# Tuning a nanobody against aminopyrimidine aminohydrolase

The target, aminopyrimidine aminohydrolase from Paenibacillaceae: MTKFTDRLHEAAYTIWQASHKHPFLTELRDGTLAAERFAFYMKQDYTYLKEYAKVFAYGSIKARDLTTMGMFAKLLDSTLNMEMELHRQYAERLGIPRQELEETKPAPVTSAYTSYLLTAASAGSLAELTAALLPCTWSYCEIGAAMAAYPGARSHPFYGEWVEMYASAEFAQLNEWCMELMNRLAEGLPEGELAVLTERFVTASRFEYLFWEMAYRMEEWPV

The starting nanobody: QVQLQESGGGLVQAGGSLRLSCAASGSSFSFAIMDWDRQAPGKQRELVATIYILGRTKYADSVKGRFTISRDNAKNTVYLQMNSLKPEDTAVYYCNAETMPVLRDPESYWGQGTQVTVSS

Modelled complex:
């Protein structure tokens, strides 16, 4: 039987291909990405992750069993203390003061994406919340794995640790949990509800692409 | 792996200026944090100036306003411009490259040093 996550991946296929081919990611893979673009990305992603972590808090509130509640608690903790620690360490290497990192204001794309996620999380079902959060974890896992297979990418003295984080077994296991939850929550839903979940996933996938575009152009508020 | 060679030291009168250079060879210069440290006879090594990957700088209080660190990634070279020199600045000056990986232990690479002597 086709899993619902297979339908989601197919629905966002063209968007995800565009992300994989985005110059931000291809230059990161090649070790040629300008450090200024990466610094902008790290600050915005850190700011994004503060809000993304709150989506997992909503997941814990909406969970109907202790196993699911506990999984969202692990995701929340991993975001705050494992993934965001990567960002803090990269900021130090870049010479970004800790206060500057913590006080980063969201750029337009960051603000729109986090608002989208938090609306889906607060007002939607657990299934809608899960569909909205999934492109972030899943596309990063896919990108990290592809980069880890590329010669020289994971051994790069600066960018290699980014590749290692998202290609790690630990990150893959967290993503697997999210995908399994999505498939479980989708079981028995009518096609009308599955279409809503698909739209959440596709929209979040579009925001993932826009995030790479924002990072590459270092796009701030024009006014 | 980075190899570092300092140059530009010497004898100078108080109030004078010197420019130190640190030539790097090996891979990854543009992604290293570069430092100048100094050590006077009988004293502990002191961090003087740091330049980060994006060009932001930090200075020891004792040299702020007088010393300027800079880098030229095309030439794999770090500079220390030292102005308004004082006898207290007399020391061996060392160039240092730091790699601060997130998932591995930090590594430091040191040059052999260049003597700066400031006469009164």
């Amino acid at each position: 039987m086709t899993k619902f996550t297979d339908r989601l991946h197919e629905a966002a296929y063209t968007i995800w291909q565009a992300s994989h081919k985005h110059p931000f990611l291809t230059e990161l893979r090649d070790g040629t990405l300008a450090a200024e673009r990466f610094a902008f990305y790290m600050k915005q992603d850190y700011t994004y992750l503060k809000e993304y972590a709150k989506v997992f808090a909503y997941g814990s509130i909406k969970a109907r069993d202790l196993t699911t509640m506990g999984m969202f608690a692990k995701l929340l903790d991993s975001t705050l203390n494992m993934e965001m620690e990567l960002h803090r360490q990269y900021a130090e290497r870049l010479g970004i003061p800790r206060q500057e990192l913590e006080e980063t204001k969201p750029a337009p794309v960051t603000s729109a994406y986090t608002s989208y996620l938090l609306t889906a999380a607060s007002a939607g079902s657990l299934a809608e919340l899960t569909a909205a959060l999934l492109p972030c974890t899943w596309s990063y896992c896919e990108i990290g794995a592809a980069m880890a297979a590329y010669p020289g990418a994971r051994s790069h003295p600066f960018y290699g640790e980014w590749v290692e984080m998202y290609a790690s077994a630990e990150f893959a296991q967290l993503n697997e949990w999210c995908m399994e939850l999505m498939n479980r929550l989708a079981e028995g839903l009518p096609e009308g509800e599955l279409a809503v979940l698909t739209e959440r996933f596709v929209t979040a996938s579009r925001f993932e692409y826009l995030f790479w575009e924002m990072a590459y152009r270092m796009e701030e508020w024009p006014v | 792996q980075v190899q570092l060679q300092e140059s530009g030291g010497g004898l100078v009168q108080a109030g004078g200026s010197l420019r130190l250079s640190c030539a790097a060879s090996g891979s990854s210069f543009s992604f290293a944090i570069m430092d100048w440290d100094r050590q006077a006879p009988g004293k502990q090594r002191e961090l003087v100036a740091t330049i980060y990957i994006l060009g932001r700088t930090k200075y020891a209080d004792s040299v702020k306003g007088r010393f300027t660190i800079s880098r030229d990634n095309a030439k794999n070279t770090v500079y220390l411009q030292m102005n308004s020199l004082k006898p207290e600045d007399t020391a061996v000056y060392y160039c240092n490259a730091e790699t601060m990986p997130v998932l591995r232990d930090p590594e430091s690479y040191w040059g052999q040093g260049t003597q700066v002597t400031v006469s009164s």

The target site combines helices bearing Ala35, Tyr90, Arg93, Leu94 and Glu161 with a loop bearing His156, Pro157 and Phe158. Initially, the binder's CDR1 meets that loop, CDR2 lies against Ala35 and Leu94, and CDR3 reaches Arg93 and Glu161. Numbering is sequential along each chain, with no antibody scheme.

Every structure and binding verdict here comes from computation, not experiment. Each round mutates the template, the best design so far.

## CDR3 and CDR1 around target Pro157

Q: Would we regret ordering proline 101 to glycine?

A: No, predicted binding improves, and this becomes the template. Either residue only grazes target Arg93 and Glu161, but binder Glu98 gains a backbone hydrogen bond with Arg93. Glycine's flexibility may let CDR3 settle more comfortably.

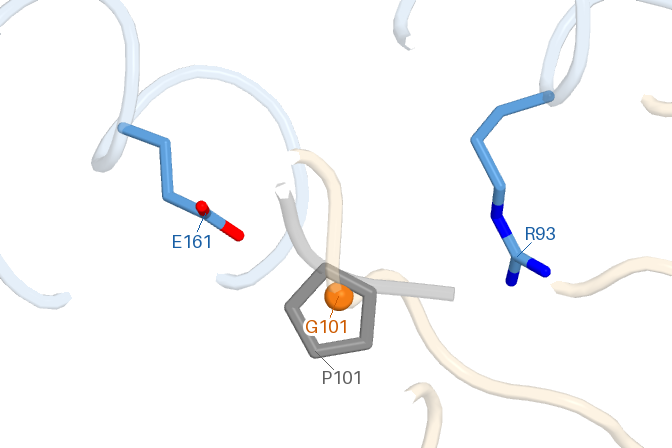
Proline 101 to glycine near target Arg93 and Glu161, with the old side chain gray, the new orange and target residues blue. The close-ups each come from a single predicted structure, whose polar contacts are dashed; the description keeps to bonds found in a majority of the models.

Q: How does phenylalanine 31 to valine compare with the template?

A: It probably matches it in modelled binding, so the template stays. The CDR1 ring rests against target His156, Phe158 and Tyr159, whereas valine makes no lasting contact. Binder Ile53 gains target Ala35, while Glu98 loses its bond. The ring seems dispensable despite its contacts.

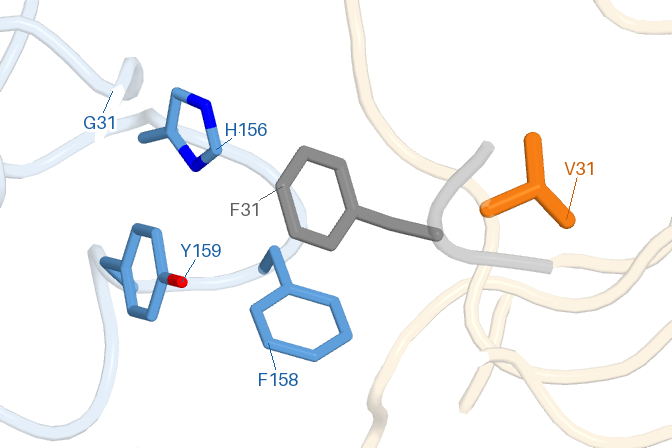
Phenylalanine 31 to valine beside target His156, Phe158 and Tyr159.

Q: Tighter or looser after methionine 100 to asparagine and valine 102 to phenylalanine?

A: Neither, by prediction, and neither mutation is kept. Polar asparagine gives up methionine's packing against target Tyr90, Arg93, Pro157 and Phe158. The larger Phe102 trades valine's Tyr90 contact for target Glu85, Leu86 and Met165, and binder Arg104 gains hydrogen bonds to the target backbone. Gains may offset losses.

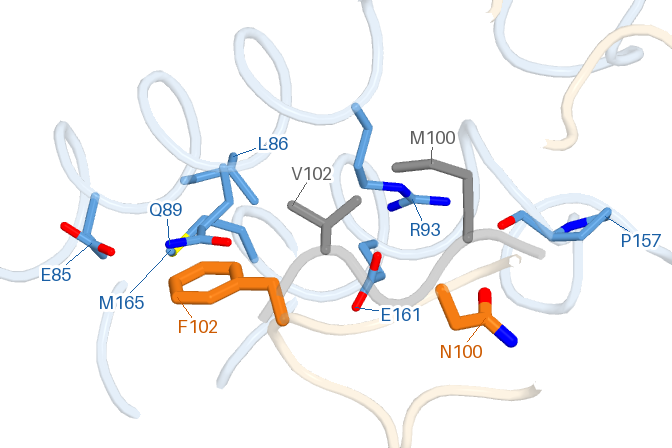
Methionine 100 to asparagine and valine 102 to phenylalanine, with target Leu86, Gln89, Arg93 and Glu161.

Q: Would threonine 99 to tyrosine with leucine 103 to arginine be a regrettable order?

A: No, computed binding improves, and both enter the template. Tyr99 keeps the backbone bond with target Arg93 and adds packing against Pro157. Arg103 leaves leucine's contacts with target Glu85, Leu86 and Gln89 for Glu164, retaining a backbone bond with Glu161. A positive charge plausibly suits these acidic neighbours, but we cannot divide the credit.

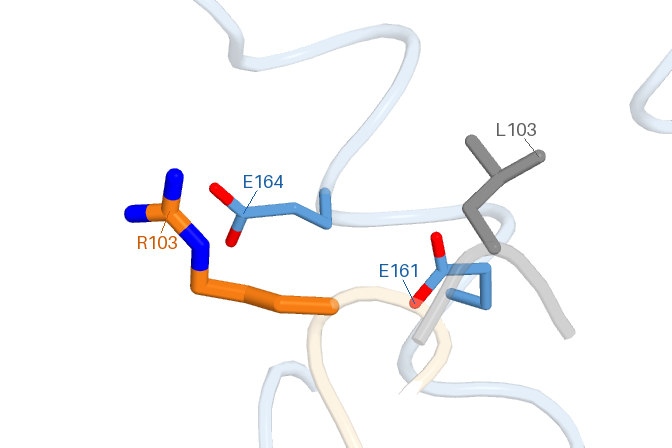
Leucine 103 to arginine near target Glu161 and Glu164, with the old binder laid onto the new pose.

## The target's Pro157 loop and Arg93

Q: What do we make of phenylalanine 29 to serine with serine 30 to leucine?

A: Predicted binding falls far below the template's, and both are dropped. Neither original residue holds the target steadily, nor does Leu30, and Ser29 only brushes target His156 and Pro157. The pose shifts: binder Phe31 leaves its aromatic partners while CDR2 gains target Ala35, Ala39 and Ile96. These contacts alone don't explain the decline.

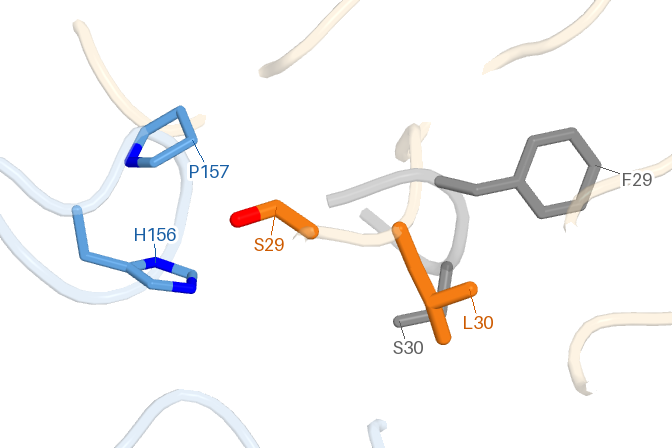
Phenylalanine 29 to serine and serine 30 to leucine near target His156 and Pro157, with the old binder laid onto the new pose.

Q: Does tyrosine 99 to serine with methionine 100 to phenylalanine tighten or loosen binding?

A: It loosens it greatly in the model, so the template stands. Ser99 keeps the backbone bond with target Arg93 but loses Pro157. Phe100 makes no stable contact, where methionine lies against target Tyr90, Arg93, Phe158 and Glu161. A rigid ring may not fit where a flexible chain does, though serine could share the blame.

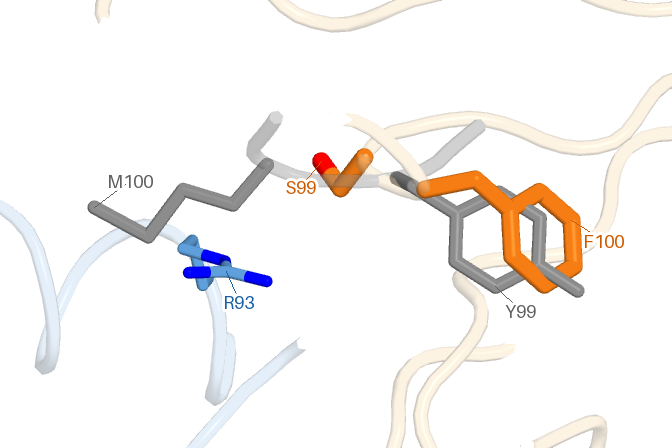
Tyrosine 99 to serine and methionine 100 to phenylalanine near target Arg93, with the old binder laid onto the new pose.

Q: Would we regret serine 28 to tyrosine, phenylalanine 31 to arginine and arginine 56 to lysine?

A: Probably; predicted binding gets much worse, and none is kept. Tyr28 rests on target His156 and Pro157, which extends serine's faint touch. Arg31 loses target His156 but bonds to Leu33's backbone. In CDR2, Lys56 exchanges a salt bridge with target Glu100 for a bond to Gly95's backbone. CDR3 loses backbone bonds with target Arg93 and Pro157, which may outweigh the additions.

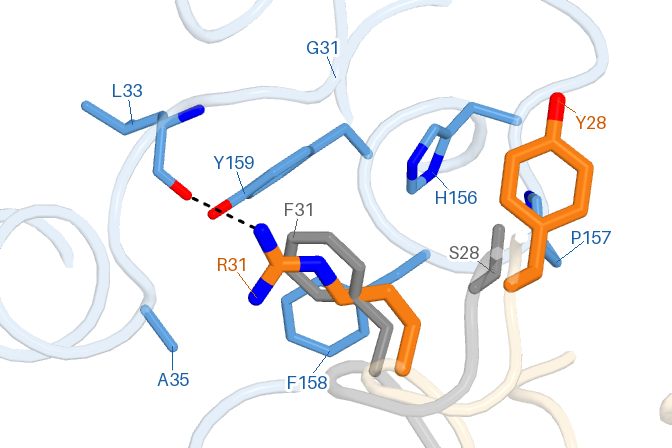
Serine 28 to tyrosine and phenylalanine 31 to arginine, with target Leu33, His156, Pro157 and Phe158.

Q: How does phenylalanine 29 to serine fare alongside tyrosine 99 to threonine?

A: The pair probably outperforms the template in computed binding, and replaces it. Thr99 preserves tyrosine's contacts with target Arg93 and Pro157, and Ser29 skims His156 and Pro157. The pose shifts again, releasing binder Phe31 and bringing Ile53 onto target Ala35 and Leu54 onto Ala39 and Ile96. The same exchange accompanies Ser29's earlier failure, so its value seems to depend on neighbouring residues.

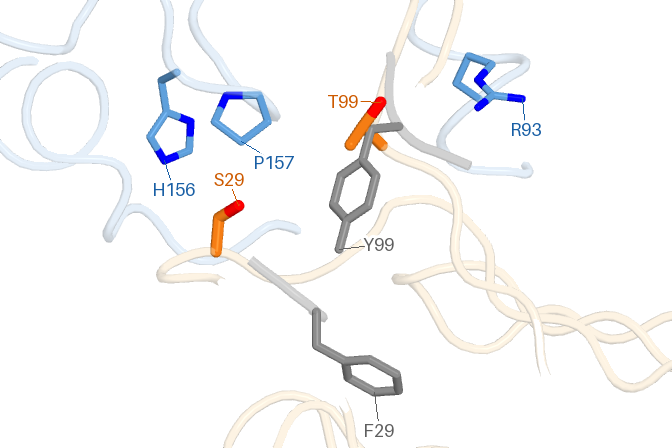
Phenylalanine 29 to serine and tyrosine 99 to threonine, with target Arg93, His156 and Pro157.

## Around target Phe158 and Tyr159

Q: Tighter or looser with serine 30 to leucine and aspartate 105 to proline?

A: Neither, really, in the prediction; the template stays. Serine hardly reaches target Phe158, while leucine lies against both Phe158 and Tyr159, a natural hydrophobic pairing. Position 105 in CDR3 stays clear of the target either way. Binder Val102 loses packing against target Glu161, perhaps cancelling the gain.

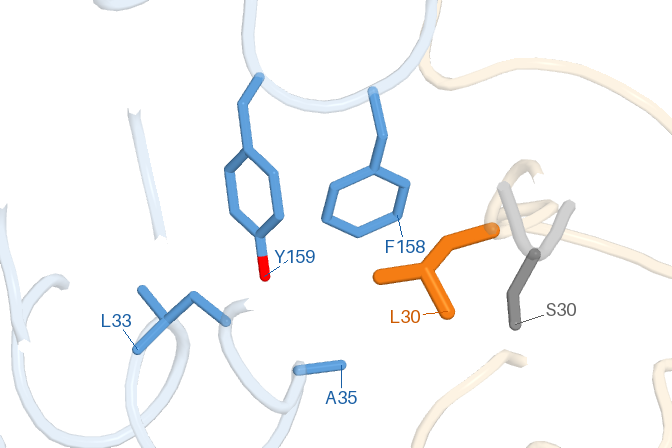
Serine 30 to leucine beside target Phe158 and Tyr159.

Q: Would we regret ordering phenylalanine 31 to leucine, arginine 56 to asparagine and threonine 99 to tyrosine?

A: Probably; computed binding is far worse, and all are discarded. In the template, Phe31 has no stable contact, Arg56 leans on target Pro97 and Thr99 holds Arg93 and Pro157. The variant cannot be placed reliably, so contacts offer no explanation. Ser29 and Tyr99 coincide in both this and an earlier failure, hinting at a mismatch without proving one.

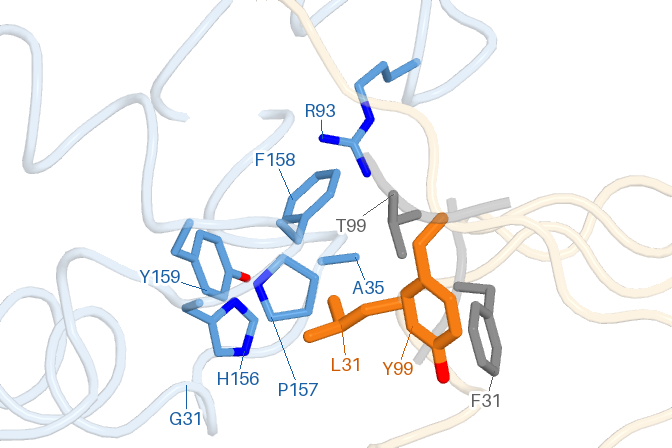
Phenylalanine 31 to leucine and threonine 99 to tyrosine, with target Arg93, Pro157 and Phe158.

Q: How does serine 30 to leucine compare on its own?

A: Predicted binding roughly matches the template's, so it is not adopted. Leucine again covers target Phe158 and Tyr159, and binder Arg103 gains packing, but Val102 loses some against target Glu161 and Pro106 leaves Arg93. Omitting Pro105 makes little apparent difference.

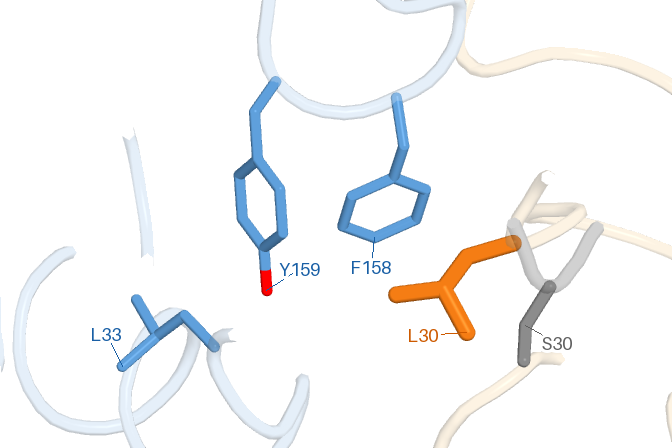
Serine 30 to leucine with target Leu33, Phe158 and Tyr159.

## Target Ala35, Leu94 and their surroundings

Q: Tighter or looser after isoleucine 53 to tyrosine and arginine 103 to proline?

A: Much looser, by prediction, with no trustworthy pose, and both are rejected. The template's Ile53 sits against target Ala35 and Phe158, where tyrosine may be too bulky. Arg103 makes a backbone bond with target Glu161, and proline has no amide hydrogen to donate. Either mutation could be responsible.

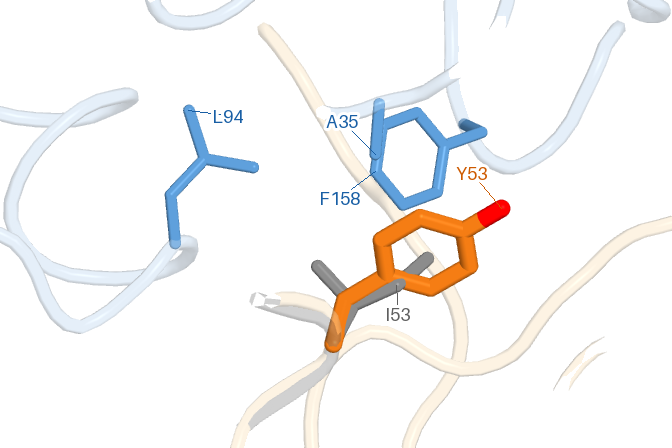
Isoleucine 53 to tyrosine near target Ala35, Leu94 and Phe158, with the variant laid onto the earlier pose.

Q: Is isoleucine 33 to lysine with methionine 100 to leucine an order to regret?

A: Probably; modelled binding drops sharply, and the template holds. Position 33 in CDR1 only grazes target Arg93 either way, but lysine brings like charges close. Leu100 keeps target Tyr90, Arg93 and Phe158, yet loses Leu94 and the backbone bond with Arg93. Repulsion or a poorer branched fit could explain this.

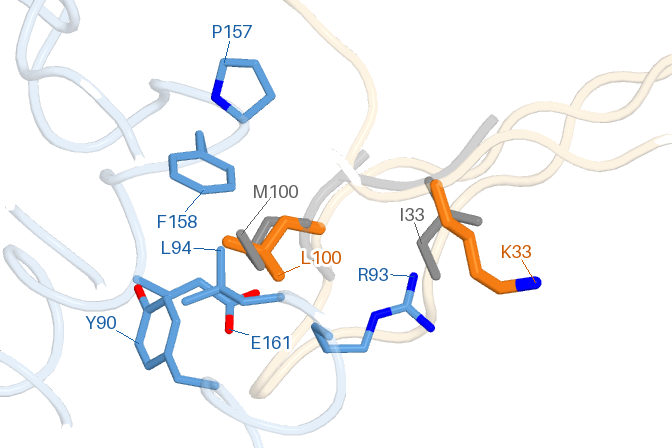
Isoleucine 33 to lysine and methionine 100 to leucine, with target Tyr90, Arg93, Leu94 and Phe158.

Q: How should we rate isoleucine 53 to leucine with arginine 56 to tryptophan?

A: Far below the template in predicted binding, so neither survives. Leu53 retains target Ala35 and Phe158, while Trp56 touches Gly95 instead of arginine's Pro97. Binder Leu54 loses target Ala39, and Thr99 loses Pro157. The altered shapes may unseat neighbouring residues.

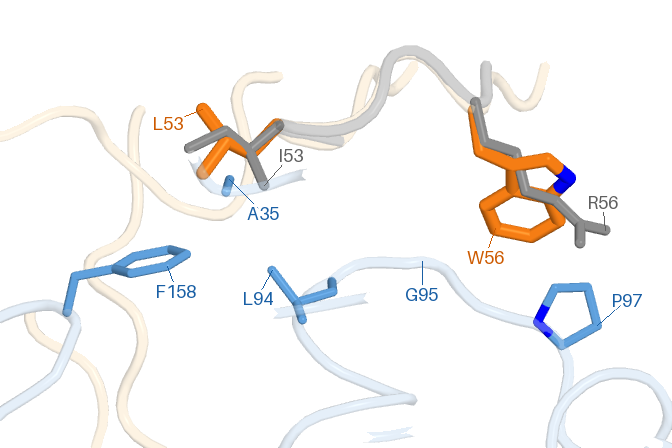
Isoleucine 53 to leucine and arginine 56 to tryptophan, with target Ala35, Gly95, Pro97 and Phe158.

## CDR1 along the target loop

Q: Tighter or looser with serine 28 to isoleucine, serine 30 to leucine and aspartate 105 to proline?

A: Tighter, the model predicts, and all are kept. Ile28 meets target Pro157, where serine has no steady contact. Leu30 again covers target Phe158 and Tyr159, and Pro105 remains apart. Since those two mutations together are neutral, Ile28 appears to make the difference in this setting, plausibly through hydrophobic contact with proline's ring.

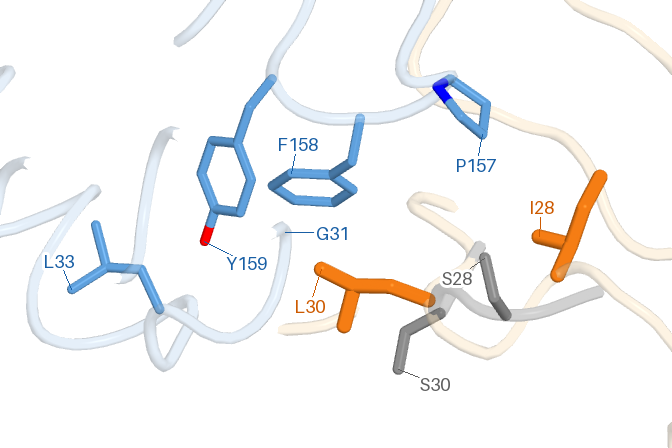
Serine 28 to isoleucine and serine 30 to leucine, with target Pro157, Phe158 and Tyr159.

## The whole interface

That last design is the best overall, with a confidently modelled interface and far better predicted binding than the start. It carries Ile28, Ser29, Leu30, Gly101, Arg103 and Pro105.

Its sequence: QVQLQESGGGLVQAGGSLRLSCAASGSISLFAIMDWDRQAPGKQRELVATIYILGRTKYADSVKGRFTISRDNAKNTVYLQMNSLKPEDTAVYYCNAETMGVRRPPESYWGQGTQVTVSS

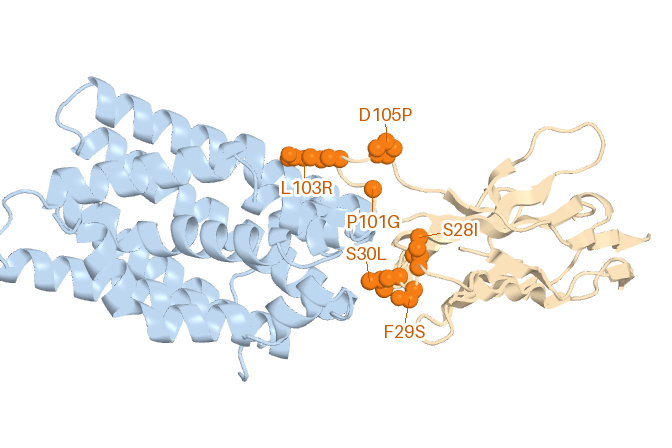
The final complex, with the target pale blue, the binder pale orange and side chains differing from the start as orange spheres.

The predictions favor aliphatic side chains along the target loop, with binder Ile28 on Pro157 and Leu30 on Phe158 and Tyr159. In CDR2, they favor retaining Tyr52, Ile53 and Leu54 over the hydrophobic patch around target Ala35 and Leu94, with Arg56 by Pro97.

In CDR3, the favored design has flexible Met100 against target Tyr90, Arg93, Leu94 and Phe158, followed by glycine at 101. Binder Glu98 forms a salt bridge with target Arg93, and Arg104 with target Glu164. Positions 99 and 100 make backbone bonds with target Arg93, and 102 to 104 with Glu161.

The predictions caution against replacing binder Ile53 or Arg56, and against phenylalanine or leucine at 100, lysine at 33, proline at 103 and Tyr99 alongside Ser29, though each warning comes from combined mutations. They favor added contacts that leave CDR3's hold on target Arg93 and Glu161 intact.